# Side-chain replacements in an antibody against a winged helix protein

The target is a winged helix-turn-helix domain-containing protein from unclassified Candidatus Omnitrophota, possibly a single domain of it: MITEIGIVAGDIWHYLDQHKTSTLSELVKGTDRNRNVILMSLGWLAREGHVILEDLGNDYRITLRF

The starting binder is an antibody Fv: VH: QVQLQESGPGLVKPSETLSLTCTVSGGSISSSGVRWGWIRQPPGKGLEWIGSITSSGNTYYNPSLKSRVTISVDTSKNQFSLKMNSMTAADTAVYYCARIPLRFDSDSGRLYPNLIDYWGQGTLVTVSS VL: QSALTQPPSVSGAPGQRVAISCTGSSAFNIGDNYVHWYQQLPRTAPKLLIYGSDRRASGVPDRFSGSQSGTSASLVITGLQPEDEADYFCQSADSSLKRIVFGTGTKVTVL

This is the structural model for those sequences.
């Protein structure tokens, strides 16, 4: 679980670096990863200070912190 | 092992445009999680980050230089480039290209961005009439 | 003005301990951002020494260590050796202005 979260976190970081920003829906689709693992990895990235999550109501906008 | 090499003219006239190219060897410019950067150092002085670029062409520029800097990438040549307009004597410096990876450390379990793990040798650019 | 301030120079005899501070400013408070350290030997490009505030890069002797506390970071060299005579730079990233920032640099002299 932790290793998978770390690997998926790297994939998320790379995706956001290439696209600058994304919604959660776009990120799940674009990485072709399980949504639950994406959410856990985003939580870890946010706790570590790598991403900023903005609540859009029905989705999240995710921005890579520089 | 990844190596970076700067190329371009060593002498630029005032008001003209500097154009430098960095050739990446021993690795791909499209490597996952990597940004490519330009850093300069005036003789006997400190380091200044100019800007960075991803292999998809997304750029980040030092706000103090942004108005006159363009960084570009050519993935087919495994190269990235710097153009800096309106050069003055204050721009005389050694110019370095740099690799800026996302580093995973298995002991800490953390991702570390914005470090520079490989530097080019540097090329001196003198601005003189 | 520099976002990160270091002492201009520090010195020590062989075998001694020296410490180099890297301090934020009103222009940039380090906060939760990592600090990286580079060694620049005379007439050479800088080389990564410490990343993530306290992780040694590959091949770096364990006499080099880094730490971060509050608004500052520190590089410590124990068992100072003649080959440690170089310029040392700290570096961080300012997320709000989307920029990489370097410290002012410290010349280490071995007496």
């Amino acid at each position: 679980m932790i290793t998978e979260i770390g690997i998926v976190a790297g994939d998320i970081w790379h995706y956001l670096d290439q696209h600058k920003t994304s919604t959660l829906s776009e990120l799940v689709k674009g990485t072709d990863r399980n949504r639950n693992v994406i959410l856990m990895s985003l939580g870890w990235l946010a706790r570590e200070g790598h991403v900023i999550l903005e609540d859009l109501g029905n989705d999240y906008r995710i921005t890579l912190r520089f | 092992q990844v190596q970076l090499q700067e190329s371009g003219p060593g002498l630029v006239k005032p008001s003209e445009t500097l154009s430098l190219t960095c050739t990446v060897s021993g690795g791909s410019i499209s490597s996952s999680g990597v940004r490519w950067g330009w850093i300069r150092q005036p003789p006997g002085k400190g380091l200044e980050w100019i800007g960075s670029i991803t292999s998809s062409g997304n750029t980040y520029y030092n706000p103090s230089l942004k108005s006159r800097v363009t960084i570009s990438v050519d993935t087919s040549k495994n190269q990235f480039s710097l153009k800096m307009n309106s050069m003055t004597a204050a721009d005389t410096a050694v110019y370095y290209c740099a690799r800026i990876p996302l580093r995973f450390d298995s002991d800490s379990g953390r991702l570390y961005p914005n470090l520079i793990d490989y530097w080019g040798q540097g090329t001196l650019v003198t601005v003189s009439s | 003005q520099s976002a990160l301030t270091q002492p201009p120079s520090v010195s020590g005899a062989p075998g001694q301990r020296v410490a180099i501070s890297c301090t934020g400013s009103s222009a940039f408070n380090i906060g939760d951002n990592y600090v990286h350290w580079y060694q620049q030997l005379p007439r050479t490009a800088p080389k990564l020494l410490i990343y993530g505030s306290d992780r040694r890069a590959s091949g770096v002797p364990d006499r080099f260590s880094g730490s971060q506390s509050g608004t500052s970071a520190s590089l410590v060299i124990t068992g100072l050796q003649p080959e440690d005579e170089a310029d040392y730079f700290c570096q961080s990233a300012d997320s709000s202005l989307k920029r990489i920032v370097f410290g002012t640099g410290t010349k280490v002299t071995v007496l």

The site spans two target helices, one carrying Trp13, His14, Asp17 and Gln18, the other Trp44 and Glu48, plus loop residues Lys20, His50, Arg65 and Phe66. Binder residues are labelled VH or VL and numbered sequentially along each chain; unlabelled residues belong to the target. Every structure and binding outcome here comes from computation rather than experiment.

## VH p.Gly33Asn

With this CDR-H1 replacement, predicted affinity rises over the starting design. VH Gly33 offers only a backbone hydrogen bond to His14. Asparagine keeps it and adds packing against Trp13, which probably helps, while VL Asp32 gains a salt bridge to Arg65. This variant becomes the running best.

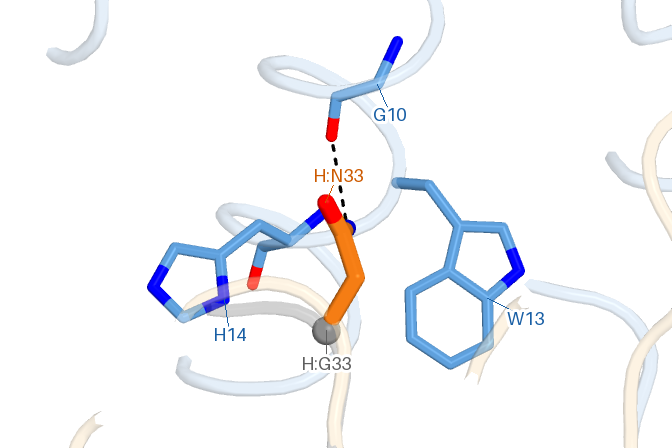
VH p.Gly33Asn near Gly10, Trp13 and His14, with the old residue gray, the new one orange and target residues blue. Dashes in these pictures mark polar contacts in a single prediction; a bond that most other predictions lack is treated as absent in the text.

## VH p.Ser55Asp

Predicted affinity falls when this CDR-H2 serine becomes aspartate. Serine grazes Gln18, and aspartate only brushes His14 and Gln18. Nearby contacts suffer, including the hydrogen bond from VH Ser56 to the Gln18 backbone. A negative charge may sit poorly beside a helix already carrying Asp17. The running best stands.

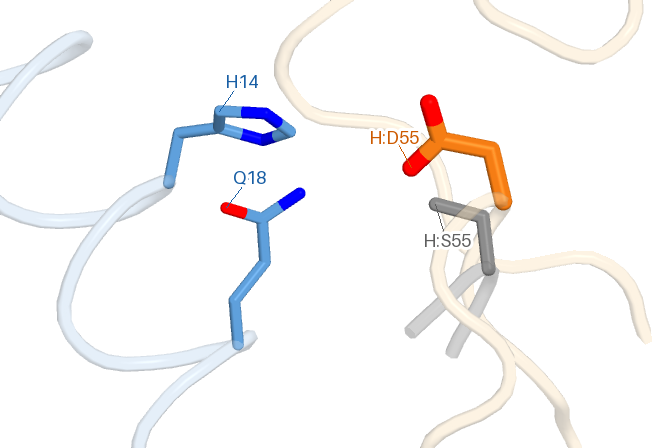
VH p.Ser55Asp beside His14 and Gln18.

## VH p.Ser31Asn

This CDR-H1 variant lowers predicted affinity and is dropped. Serine lies at the edge of His14, while asparagine finds no lasting partner. VH Ser56 again loses its bond to the Gln18 backbone, so the cost may be indirect.

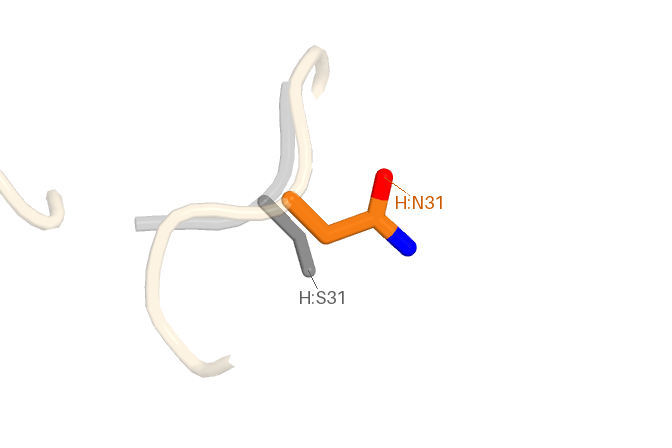
VH p.Ser31Asn, with no target residue close enough to draw.

## VH p.Asn58Ser

Shortening this CDR-H2 side chain makes predicted affinity fall, leaving the running best unchanged. Asparagine hydrogen-bonds to the backbones of Asp17 and Gln18 and rests against Lys20. Serine keeps the Asp17 bond and gains one to Lys20, but merely packs on Gln18. VH Asn33 and VH Ser56 also lose backbone-mediated bonds. The longer amide seems better at bridging this helix end.

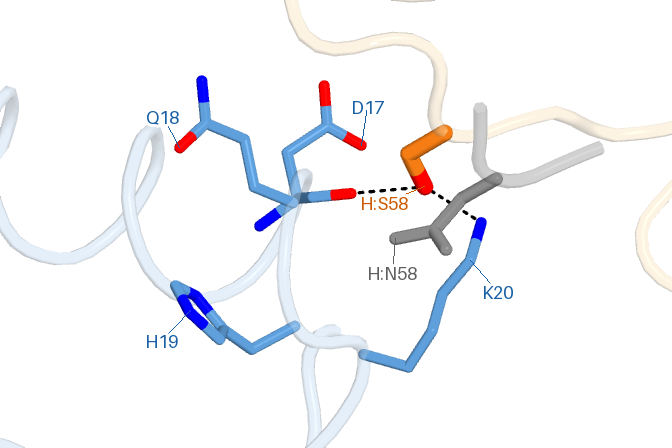
VH p.Asn58Ser among Asp17, Gln18, His19 and Lys20.

## VH p.Ser55Arg, p.Thr59Gln and p.Gly109Leu

Predicted affinity falls sharply with these replacements, two in CDR-H2 and one in CDR-H3, and none is kept. The original residues lightly touch Gln18, Lys20 and Trp44, respectively. All three grow, but the variant cannot be placed reliably on the target, so contacts offer no explanation.

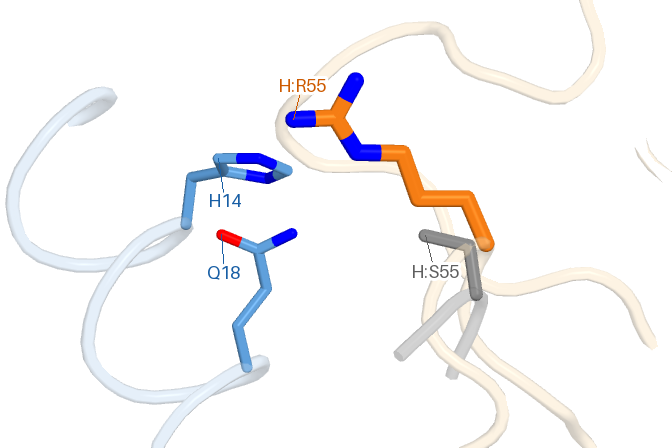
VH p.Ser55Arg near His14 and Gln18.

## VH p.Ile100Val, VH p.Gly109Phe and VL p.Lys98Glu

Together these raise predicted affinity, giving a new running best. In CDR-H3, VH Gly109 scarcely reaches Trp44, whereas phenylalanine lies against both Ile2 and Trp44. VH position 100 has no stable target contact either way, and VL position 98, in CDR-L3, packs on Phe66 despite its reversed charge. Covering a hydrophobic patch is a plausible source of the gain, although no variant isolates it.

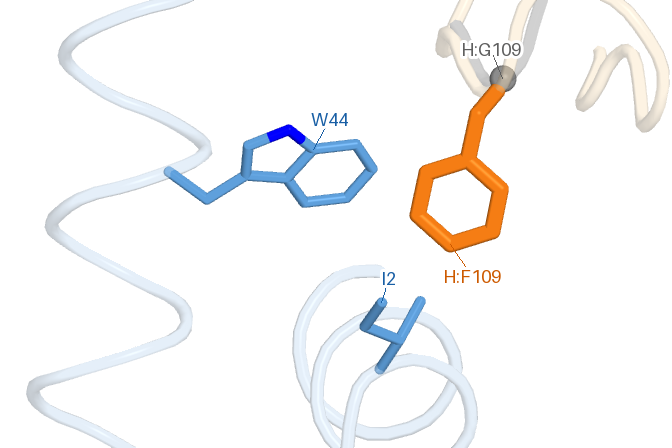
VH p.Gly109Phe beside Ile2 and Trp44.

## VH p.Leu111Asp and p.Pro113Asn

A large fall in predicted affinity rules out this CDR-H3 pair. VH Leu111 packs against Trp44 and His50; aspartate trades the Trp44 packing for a hydrogen bond. VH position 113 touches His50 before and after. Burying a charge and losing proline's rigidity could each be costly.

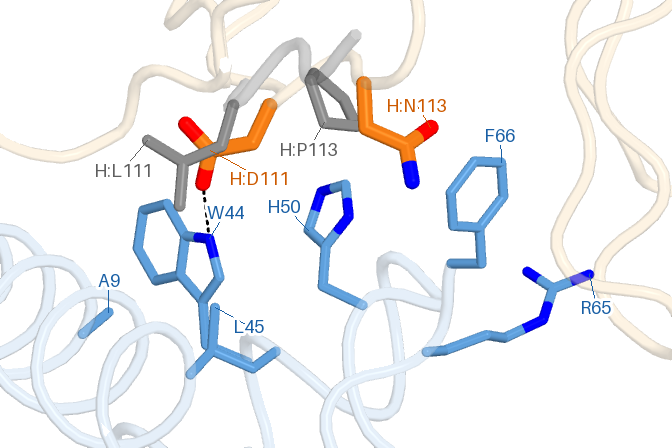
VH p.Leu111Asp and p.Pro113Asn near Ala9, Trp44, Leu45, His50, Arg65 and Phe66.

## VH p.Leu111Tyr

Here predicted affinity rises, and the variant becomes the running best. In place of leucine's packing on Trp44 and His50, tyrosine packs on Gly10 and hydrogen-bonds to the backbones of Gly6 and Gly10. Its own backbone keeps the His50 bond and adds one to Glu48, although VH Arg110 loses its Glu48 salt bridge. Glycines leave a helix backbone exposed, which probably suits a long ring tipped with a hydroxyl.

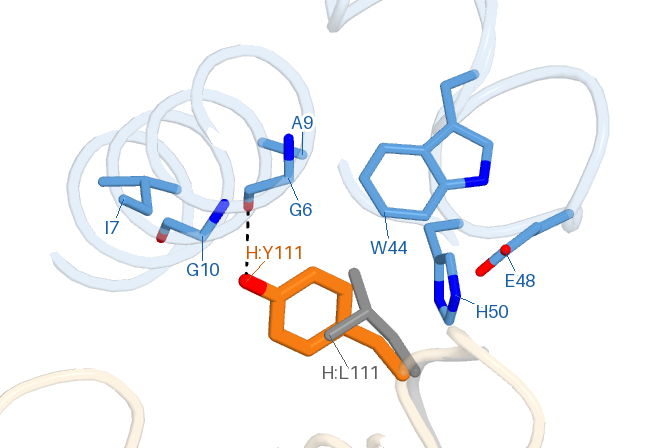
VH p.Leu111Tyr among Gly6, Ile7, Ala9, Gly10, Trp44, Glu48 and His50.

## VL p.Asp94Met

Predicted affinity falls steeply after this CDR-L3 replacement, which is discarded. Aspartate hardly touches Phe66, and the methionine variant has no dependable modelled pose. Contacts do not explain the loss; aspartate may help shape the loop.

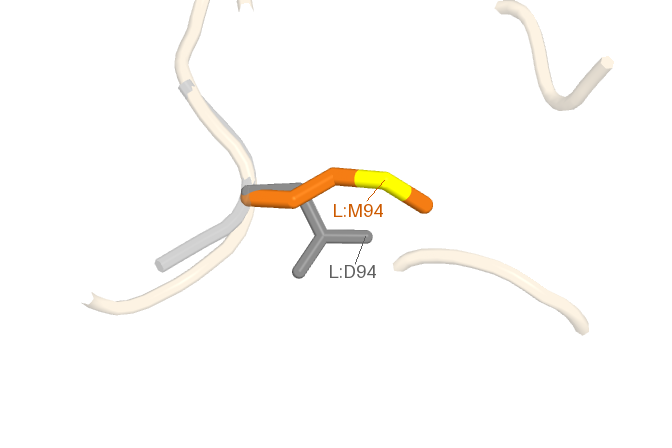
VL p.Asp94Met laid onto the earlier design's pose, with no target residue close enough to draw.

## VH p.Tyr111Ser

Serine at this CDR-H3 position brings predicted affinity down, so tyrosine stays. Only the backbone bond to His50 survives, while the contacts with Gly6, Gly10 and Glu48 disappear. A hydroxyl apparently needs the ring's reach and bulk to be useful here.

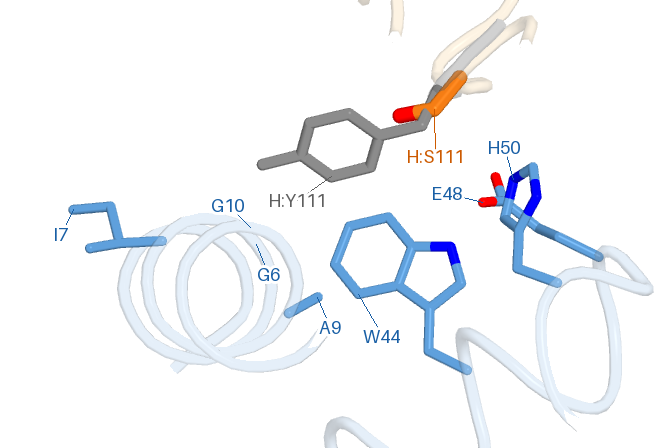
VH p.Tyr111Ser near Gly6, Ile7, Ala9, Gly10, Trp44, Glu48 and His50.

## VH p.Ser56Asp, VL p.Asp32Gly and VL p.Arg99Thr

For this combination, predicted affinity falls far below the running best, which is retained. In CDR-H2, VH Asp56 still packs on Gln18 but lacks serine's bond to its backbone. In CDR-L1, VL Gly32 exchanges the Arg65 salt bridge for a backbone-to-backbone bond with Glu48. VL position 99, in CDR-L3, stays marginal to Phe66. Either lost polar contact could contribute.

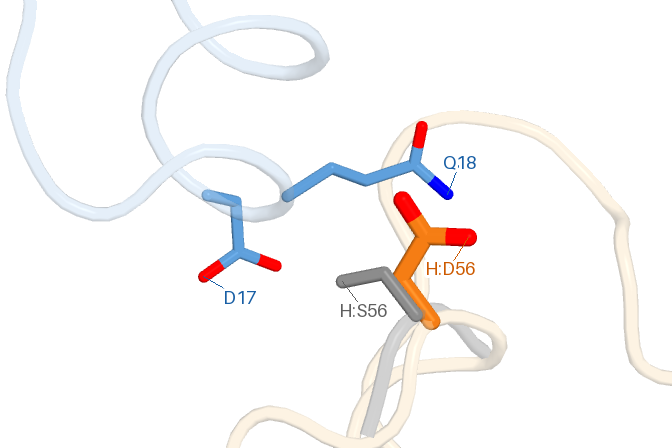
VH p.Ser56Asp beside Asp17 and Gln18.

## VH p.Ser31Val, p.Tyr60Trp and p.Tyr111Thr

These replacements, one in each VH CDR, cause a large fall in predicted affinity and are set aside. The original residues skim His14, pack on Phe66 and bond to the Gly6 and Gly10 backbones, respectively. No trustworthy pose emerges for the variant. Shortening VH Tyr111 is a suspect, given the serine result, but the effects cannot be separated.

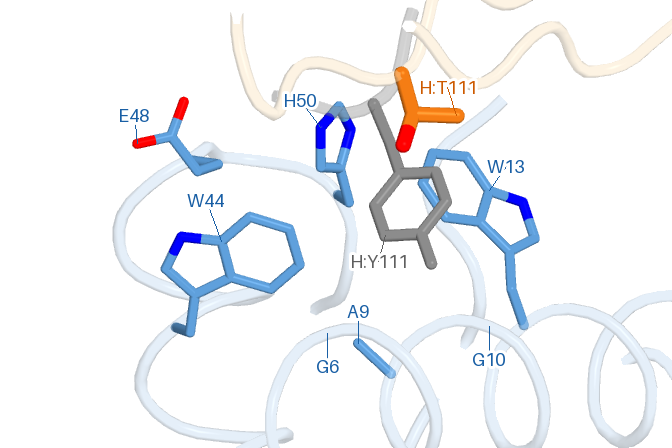
VH p.Tyr111Thr near Gly6, Ala9, Gly10, Trp13, Trp44, Glu48 and His50.

## VH p.Asn114His and VL p.Ser95Tyr

Predicted affinity rises with this pair, which joins the running best. In CDR-H3, histidine keeps asparagine's packing on Phe66 and adds a hydrogen bond to its backbone. In CDR-L3, tyrosine gives up serine's bond to that backbone but packs against Phe66 as well as Arg65. The two rings may enclose the target's terminal residues more fully, though neither can be credited alone.

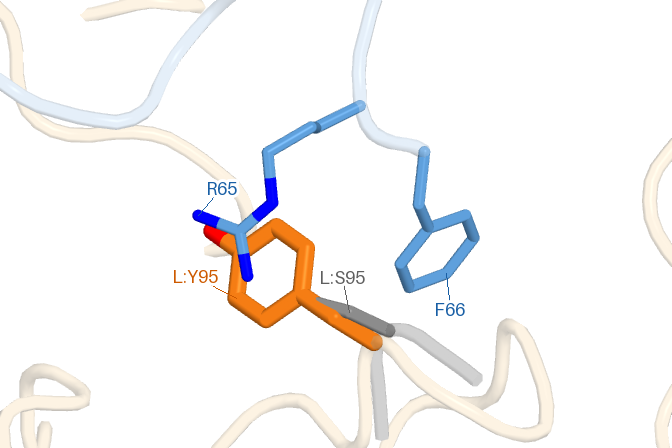
VL p.Ser95Tyr beside Arg65 and Phe66.

## VH p.Leu102Ile

Swapping isomers in CDR-H3 lowers predicted affinity, and leucine is kept. Both side chains pack on Trp13, so the contacts do not account for the difference. Isoleucine's branch near the backbone may fit the loop less comfortably.

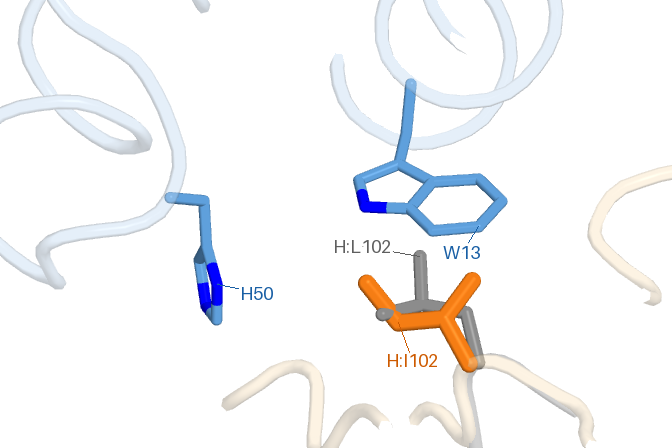
VH p.Leu102Ile near Trp13 and His50.

## VH p.Asn33Met, p.Arg110Tyr and p.His114Tyr

This variant's predicted affinity falls heavily, and the running best holds. In CDR-H1, methionine packs on Ala9, Gly10 and Trp13 but loses asparagine's hydrogen bonds to His14. In CDR-H3, VH Tyr110 packs on Arg47 and Glu48 where arginine has a Glu48 salt bridge, while VH Tyr114 preserves histidine's Phe66 contacts. Bonds to Gln18 and Gly6 vanish elsewhere. The added packing seemingly cannot repay the polar losses.

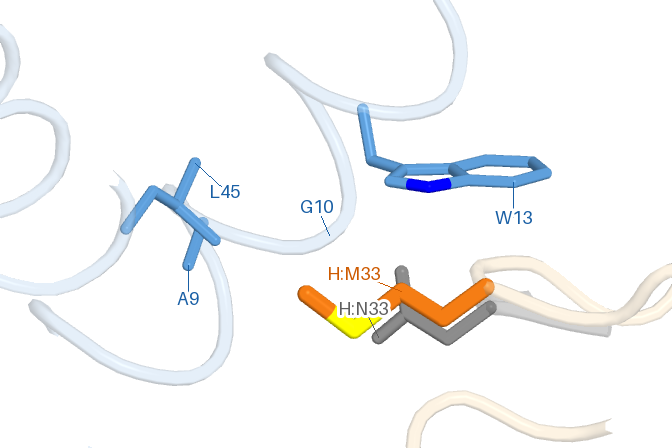
VH p.Asn33Met near Ala9, Gly10, Trp13 and Leu45, with the old binder laid onto the new pose.

## VH p.His114Val

Valine at this CDR-H3 position produces a steep fall in predicted affinity and is rejected. Histidine both packs on Phe66 and bonds to its backbone. The variant's placement is too uncertain to read, but valine's short, nonpolar side chain could not supply such a bond.

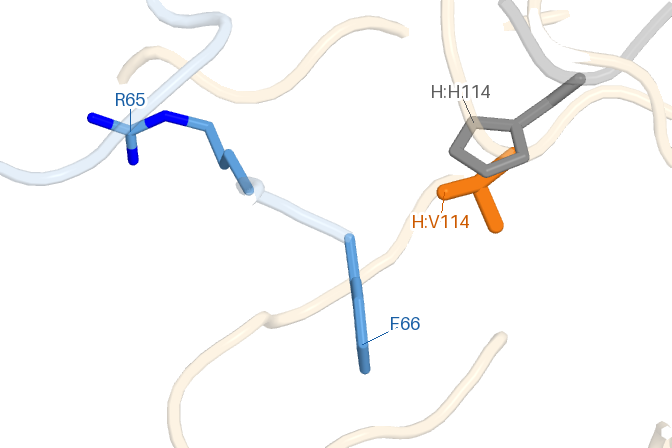
VH p.His114Val beside Arg65 and Phe66.

## The resulting design

The overall best carries VH p.Gly33Asn, p.Ile100Val, p.Gly109Phe, p.Leu111Tyr and p.Asn114His, with VL p.Ser95Tyr and p.Lys98Glu. Its predicted affinity is far above the starting design's, and its interface is modelled with confidence.

Its sequence is: VH: QVQLQESGPGLVKPSETLSLTCTVSGGSISSSNVRWGWIRQPPGKGLEWIGSITSSGNTYYNPSLKSRVTISVDTSKNQFSLKMNSMTAADTAVYYCARVPLRFDSDSFRYYPHLIDYWGQGTLVTVSS VL: QSALTQPPSVSGAPGQRVAISCTGSSAFNIGDNYVHWYQQLPRTAPKLLIYGSDRRASGVPDRFSGSQSGTSASLVITGLQPEDEADYFCQSADYSLERIVFGTGTKVTVL

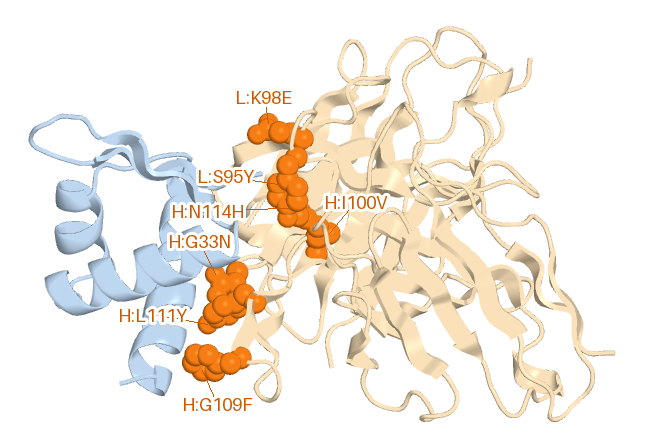
The final complex, with the target pale blue, the binder pale orange and side chains that differ from the start as orange spheres.

## What this target wants

The predictions favor aromatic side chains at the patch formed by Ile2, Gly6, Ala9, Gly10 and Trp44. Tyrosine at VH 111 has direct support, while phenylalanine at VH 109 is supported only in combination. Around Arg65 and Phe66, they favor ring packing and a hydrogen-bond donor, supplied by VL Tyr95 and VH His114 alongside VH Tyr60.

From Trp13 to Lys20, the favored partners are neutral polar residues: asparagine at VH 33 and 58, and serine at VH 55 and 56. VH Leu102 covers Trp13, and arginines at VH 35 and 110 pair with Asp17 and Glu48.

The predictions disfavor aspartate near Gln18, short side chains at VH 111, valine at VH 114 and isoleucine at VH 102. They also discourage treating marginal contacts as free to change, since single replacements at VH Ser31 and VL Asp94 both lower predicted affinity.